Side-chain swaps in a minibinder against a bacterial DUF3793 protein

A proline sits in a strand of this bacterial DUF3793 domain-containing protein, flanked by leucines, with helices nearby completing the site for a 65-residue, three-helix minibinder. All structures and effects here are computed predictions, plausible but never measured.

Target sequence: MSEDLLIHHCSPTLAGIKTGNLFSCACPSRKDLTRDLCRLNKKLVPKGIRVLPLRVRKGRALIYAYRPNALESDLTDHRARALLLKYGYVPENLNGCVVHLIHRLRSEGEFPHEIGLFLSYPPEDVLGFICNRACNHKCVGCWKVYGDEQAARSIFEKYEMCSKIYSRQWQQGKSIEQLTVAG

Starting binder: MKETIEEKVDRLWEKAMDAQLKSLDMSEEDAYKLQAKTLREIREELGADWTPERRYYFTELLPGF

Backbone model:
Amino acid sequence: MSEDLLIHHCSPTLAGIKTGNLFSCACPSRKDLTRDLCRLNKKLVPKGIRVLPLRVRKGRALIYAYRPNALESDLTDHRARALLLKYGYVPENLNGCVVHLIHRLRSEGEFPHEIGLFLSYPPEDVLGFICNRACNHKCVGCWKVYGDEQAARSIFEKYEMCSKIYSRQWQQGKSIEQLTVAG
Amino acid sequence: MKETIEEKVDRLWEKAMDAQLKSLDMSEEDAYKLQAKTLREIREELGADWTPERRYYFTELLPGF
Repeated sequence: MSEDLLIHHCSPTLAGIKTGNLFSCACPSRKDLTRDLCRLNKKLVPKGIRVLPLRVRKGRALIYAYRPNALESDLTDHRARALLLKYGYVPENLNGCVVHLIHRLRSEGEFPHEIGLFLSYPPEDVLGFICNRACNHKCVGCWKVYGDEQAARSIFEKYEMCSKIYSRQWQQGKSIEQLTVAG
Repeated sequence: MKETIEEKVDRLWEKAMDAQLKSLDMSEEDAYKLQAKTLREIREELGADWTPERRYYFTELLPGF
């Protein structure tokens, strides 16, 4: 688990234009993961970002990097709140929502598609995905779009450009602290 | 030789992250209990060094507080 992976997978969150990013990585040792996450959080928590494991199994870790203040704001949307309540979340308890998401990920059933609300996905697209079982979408980028296609395409392009810029600056020797917007 | 306050804080951050990792395999109720217990132990070990700044940093690694 390395800074390189955060630059590659989480640049929009580091740039402050996305609430959170989720990615999977190899986890050969939980002890090494603990140390790596501690080092990352020591640099990123002062910038308003948390980097947390949501699941570790079969030598892989699911990592969530996010901005708690942005997530709190996102979860004030009444459509997001209604969806979260349906799946047993308490939307007023932000940290409790993250704990409940971890529990939802352990369930043997269908993947918790409401996780899109933790990733800045528009609530209408998250709901559309769930209701349509990932079919009949208008376009695809970071997520499947069921609402405003033009707005979503603009956001996809913004995230892609951010990732290209961050990857370039990382290769040029910028530190993760220099690349992370405080907020 | 005694550990410095910075070494103690670093060790306690690892304790908090280790508890977070252990909580992934627990029931939601047991995860909250482990997180609360861990935070209490960290606060007790820091004593007078449990400043508002340190409380903030430790609670960032223990979702559920």

Every swap is made in the binder and judged against the parent, meaning the best design so far.

Step 1 changes methionine 17 to serine, and under this swap predicted binding is far worse. From the binder's first helix, Met17 lies against the target's Thr34, Leu37, Cys38 and Pro53, whereas serine only grazes Thr34 and Cys38. A short polar side chain probably cannot fill this largely nonpolar space between helix and strand. Met17 stays.

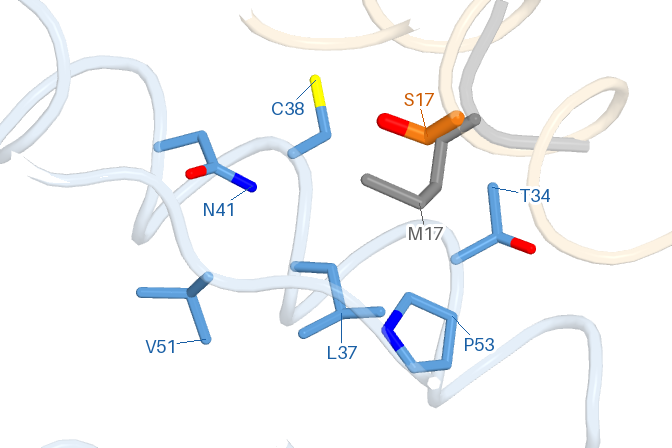
Methionine 17 to serine, with the old side chain gray, the new one orange, and target residues including Thr34, Leu37, Cys38 and Pro53 blue. Here and below, any dashes link polar atoms that lie close in one sampled model; a bond that most other predictions lack is treated as absent in the text.

Step 2, leucine 21 to asparagine, is a large setback in terms of modelled binding. One turn along from Met17, Leu21 rests on the target's Thr34 and Pro53. Asparagine keeps the backbone hydrogen bond to target Arg30 and adds hydrogen bonds to Arg30 and Thr34, but these apparently cannot repay the lost nonpolar packing. The swap is dropped.

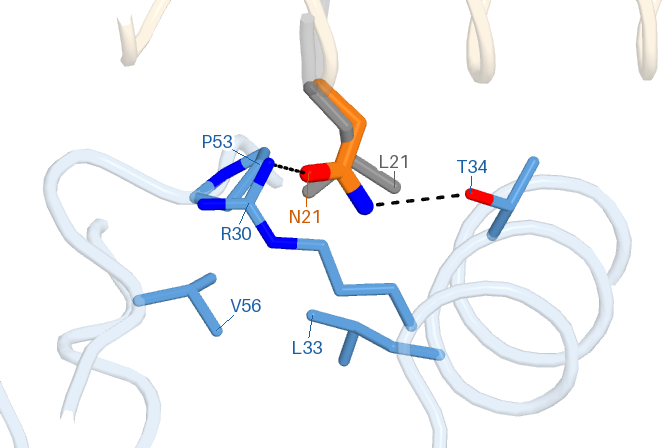
Leucine 21 to asparagine, beside target Arg30, Thr34 and Pro53.

Step 3 takes leucine 21 to arginine, and predicted affinity is sharply down. The variant cannot be placed reliably on the target, so its contacts are unknown. A long, charged side chain plausibly fits poorly where leucine met the target's proline. The parent stands.

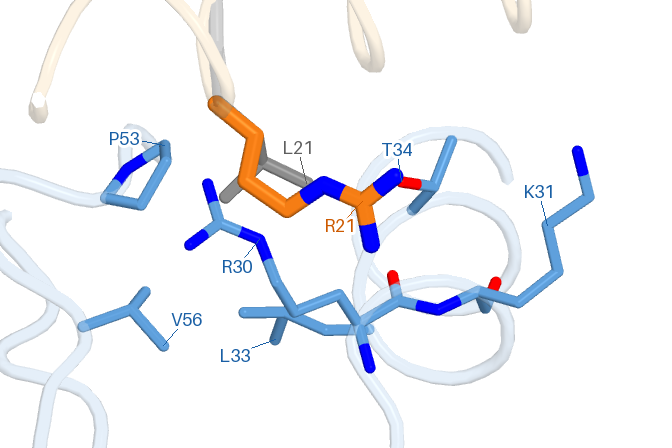
Leucine 21 to arginine, overlaid on the parent's pose near target Arg30, Thr34 and Pro53.

Once step 4 changes proline 63 to histidine, binding is expected to decrease. Pro63, in the binder's closing loop, touches the target's Leu52 and Val98. Histidine instead leans on target Asn95 and makes a backbone hydrogen bond to it. Losing the nonpolar contact, proline's rigidity or both may be the cost, and Pro63 is kept.

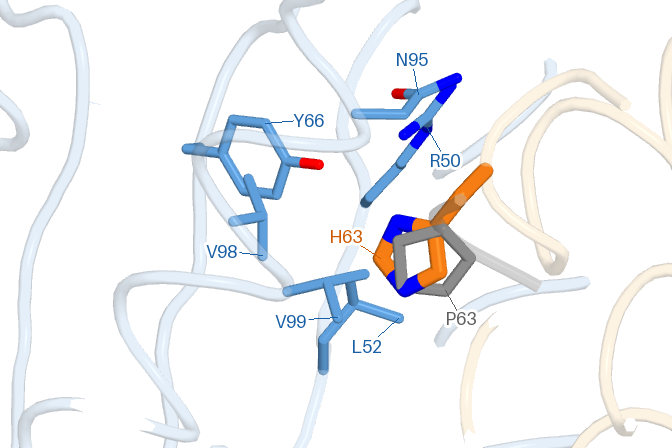
Proline 63 to histidine, with target Leu52, Asn95 and Val98.

Step 5 swaps tryptophan 13 to glutamine, and the computed effect on binding is positive. On the first helix, Trp13 covers the target's Asn41 and Lys42, while glutamine only brushes Cys38 and Lys42. The binder's Tyr57 now settles against Asn41 and Lys42, which suggests that the bulky indole was competing with the third helix for that surface. This variant becomes the parent.

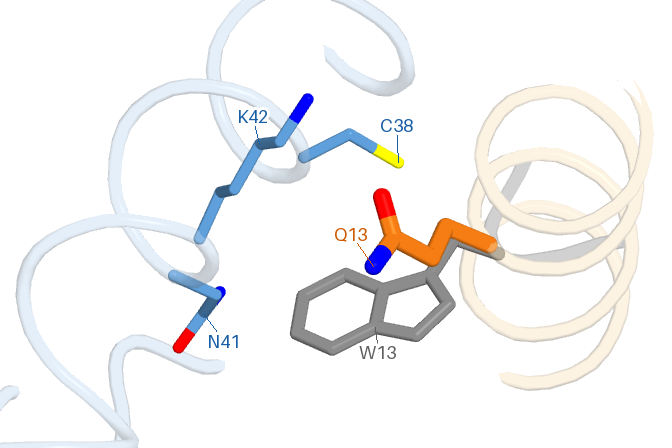
Tryptophan 13 to glutamine, facing target Cys38, Asn41 and Lys42.

Step 6 combines leucine 24 to serine, glutamate 60 to methionine and proline 63 to phenylalanine, in which case affinity is predicted to fall steeply. In the parent, Leu24 meets the target's Pro53, Leu54, Arg55 and Ile102, Glu60 pairs with target Arg50, and Pro63 touches target Leu52, Asn95 and Val99. No dependable bound arrangement emerges for the variant, and this step alone cannot apportion the blame. The combination is dropped.

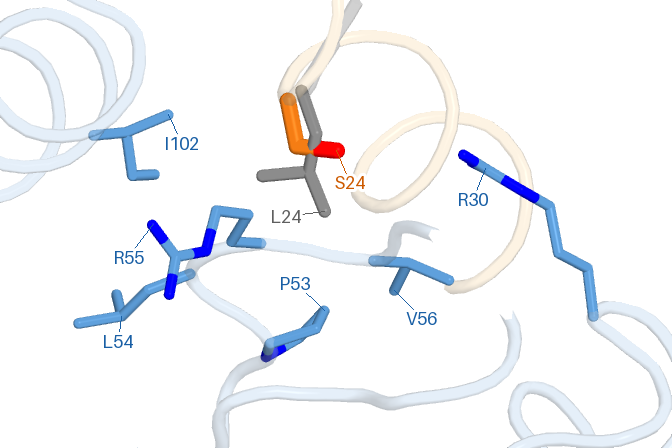
Leucine 24 to serine, overlaid on the parent's pose near target Pro53, Leu54, Arg55 and Ile102.

Under step 7, glutamate 28 to lysine, predicted binding is essentially unaffected. Either side chain reaches from the second helix to touch and hydrogen-bond with the target's His100, and lysine also contacts His103. The binder's Tyr32 meanwhile leaves target Val99. Since reversing the charge matters so little, charge is probably not decisive here. Glu28 remains.

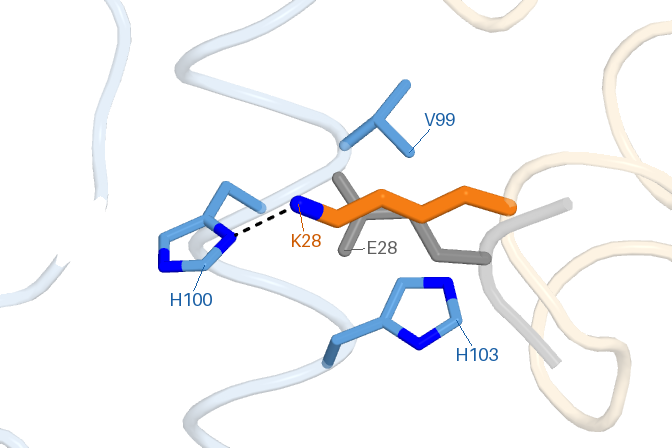
Glutamate 28 to lysine, with target Val99, His100 and His103.

Step 8, glutamate 60 to tryptophan, is neither a gain nor a loss in modelled binding. On the third helix, Glu60 lies against the target's Val45 and Arg50 and forms a salt bridge with the latter. Tryptophan gives up the bridge, spreads onto target Gly48, Ile49 and Pro68, and hydrogen-bonds to the Ile49 backbone, while the binder's Tyr57 slips off target Asn41. The gains and losses may simply cancel, and the parent is unchanged.

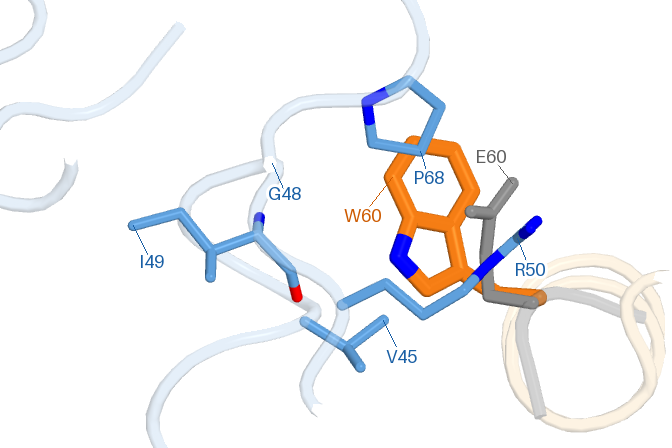
Glutamate 60 to tryptophan, among target Val45, Gly48, Ile49, Arg50 and Pro68.

Step 9 takes glutamate 60 to methionine alone, and predicted affinity is up. Methionine also forfeits the salt bridge, but holds on to the target's Val45 and Arg50 and reaches Pro68. The binder's Gln20 and Tyr56 gain hydrogen bonds to the target backbone at Pro53 and Val45, respectively. Tryptophan reached Pro68 too, so the advantage may lie in a slim, flexible chain that lets its neighbours settle. Met60 joins Gln13 in the parent.

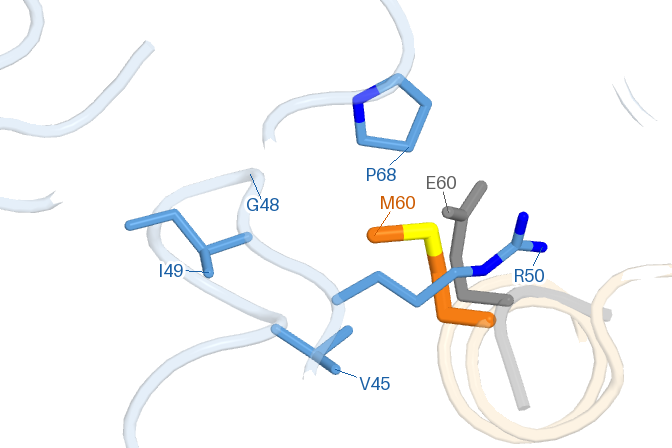
Glutamate 60 to methionine, with target Val45, Arg50 and Pro68.

Once step 10 changes glutamine 13 to alanine, glutamate 14 to tryptophan and alanine 31 to histidine, binding is expected to increase. Ala13 hardly reaches the target's Cys38, which Gln13 touched. Next door, Trp14 covers target Thr34 and Cys38, where glutamate met only Thr34. On the second helix, His31 reaches target Val99 from a position that had no steady contact. Broader coverage of the target's helices may explain the gain, but no single swap can be credited. All three carry forward.

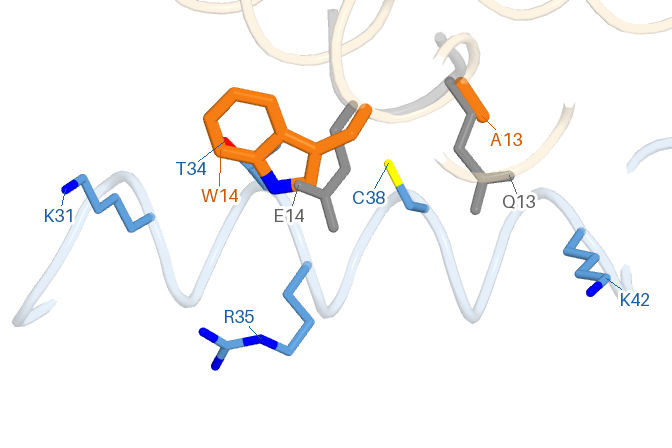
Glutamate 14 to tryptophan and glutamine 13 to alanine, near target Thr34, Cys38 and Lys42.

Step 11 swaps tyrosine 57 to tryptophan, threonine 59 to glutamine and methionine 60 to leucine, and the computed effect on binding is strongly negative. Trp57 adds contact with target Asn41, but Gln59 loses the backbone hydrogen bond to target Arg50, and Leu60 misses target Pro68. The binder's Tyr56 also lets go of target Val45. The third helix seems to sit less well, though the cause is not isolated. None is kept.

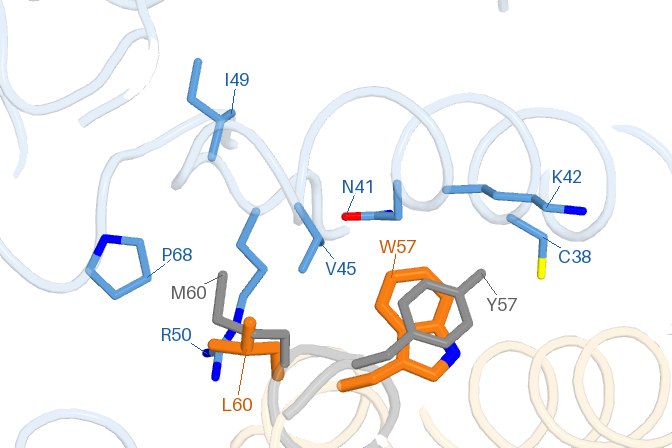
Methionine 60 to leucine and tyrosine 57 to tryptophan, with target Asn41, Val45, Arg50 and Pro68.

With step 12, leucine 21 to alanine, affinity is predicted to drop a long way. The binder shifts, and Ala21 ends up by the target's Ser24 and Arg60 instead of Thr34 and Pro53. Alanine is nonpolar but small, so this result, alongside asparagine and arginine, suggests that the position needs both bulk and hydrophobicity. Leu21 stays.

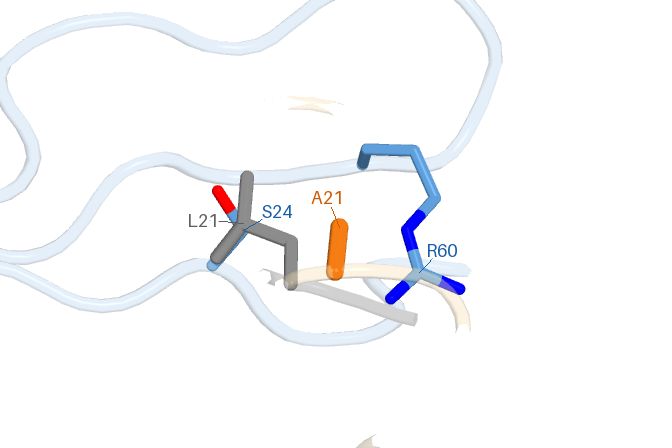
Leucine 21 to alanine, with the parent overlaid on the new pose near target Ser24 and Arg60.

Under step 13, methionine 17 to leucine, modelled binding is about the same. Leucine retains the target's Leu37 and Cys38 but loses Thr34. Unlike serine, it apparently supplies enough nonpolar volume for the space. The parent keeps Met17.

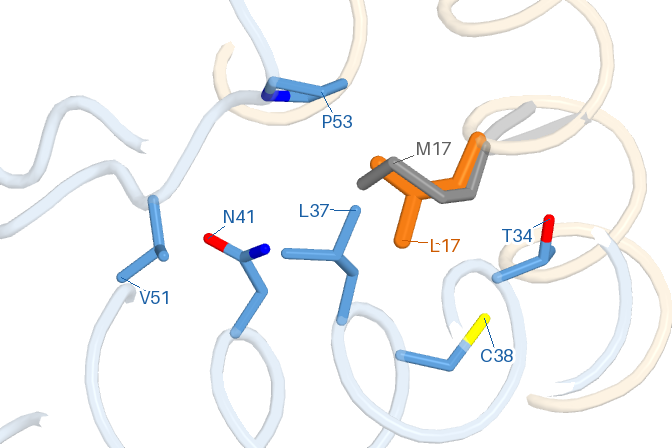
Methionine 17 to leucine, beside target Thr34, Leu37 and Cys38.

Step 14, glutamate 28 to tyrosine, is level with the parent in terms of predicted binding. Tyrosine preserves the hydrogen bond to target His100 and the contacts with His100 and His103, and adds Val99. As with lysine, extra contact brings no clear benefit, so this looks like a tolerant position. Glu28 is retained.

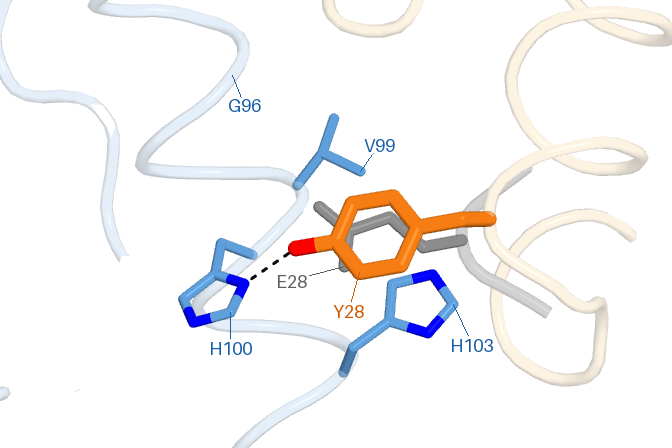
Glutamate 28 to tyrosine, facing target Val99, His100 and His103.

Step 15 takes leucine 24 to tyrosine, and predicted affinity is down. At the end of the first helix, tyrosine still meets the target's Pro53, Leu54 and Ile102, trades Arg55 for Val56, and hydrogen-bonds to the Pro53 backbone. However, the binder's Gln20 comes away from target Leu52 and Pro53, so the larger ring may disturb the fit along the strand. The swap is dropped.

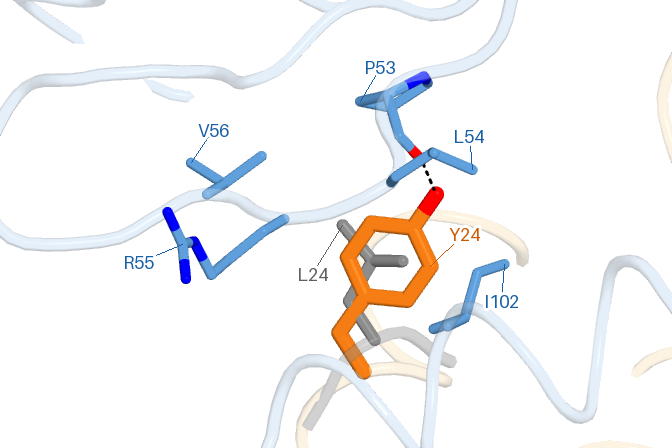
Leucine 24 to tyrosine, among target Pro53, Leu54, Arg55, Val56 and Ile102.

Once step 16 changes leucine 24 to serine on its own, binding is expected to decrease greatly. Leucine's contacts with the target's strand and Ile102 vanish, and the binder docks differently, its new serine hydrogen-bonding to the backbone of the target's own Ser24. Leu24 therefore looks like an anchor, and its loss could account for much of step 6. The parent stands.

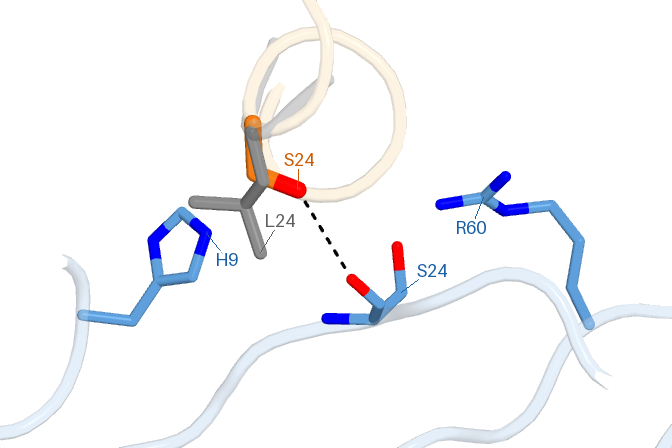
Leucine 24 to serine, with the parent overlaid on the new pose near target His9, Ser24 and Arg60.

The best design overall comes from step 10. It carries Ala13, Trp14, His31 and Met60, has a confidently modelled interface, and is predicted to bind far better than the start.

Final binder: MKETIEEKVDRLAWKAMDAQLKSLDMSEEDHYKLQAKTLREIREELGADWTPERRYYFTMLLPGF

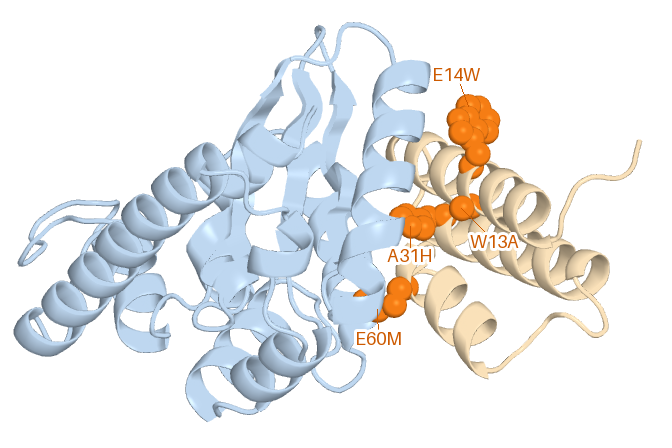
The final complex, with the target pale blue, the binder pale orange and side chains that differ from the start as orange spheres.

The predictions favor a nonpolar ridge on the binder's first helix, facing the surface around target Pro53: methionine or leucine at 17, and leucine at 21 and 24. Small or polar replacements on this ridge fare badly even when they add hydrogen bonds, and tyrosine at 24 is a lesser loss. Binder position 60 does best with methionine against target Val45, Arg50 and Pro68, and position 63 prefers proline to histidine.

Around that core, the predictions favor something smaller than tryptophan at binder position 13, with Ala13, Trp14 and His31 supported only as a set. Position 28 accepts glutamate, lysine or tyrosine, each hydrogen-bonding to target His100. On the binder's third helix, the combination of Trp57, Gln59 and Leu60 is one to avoid.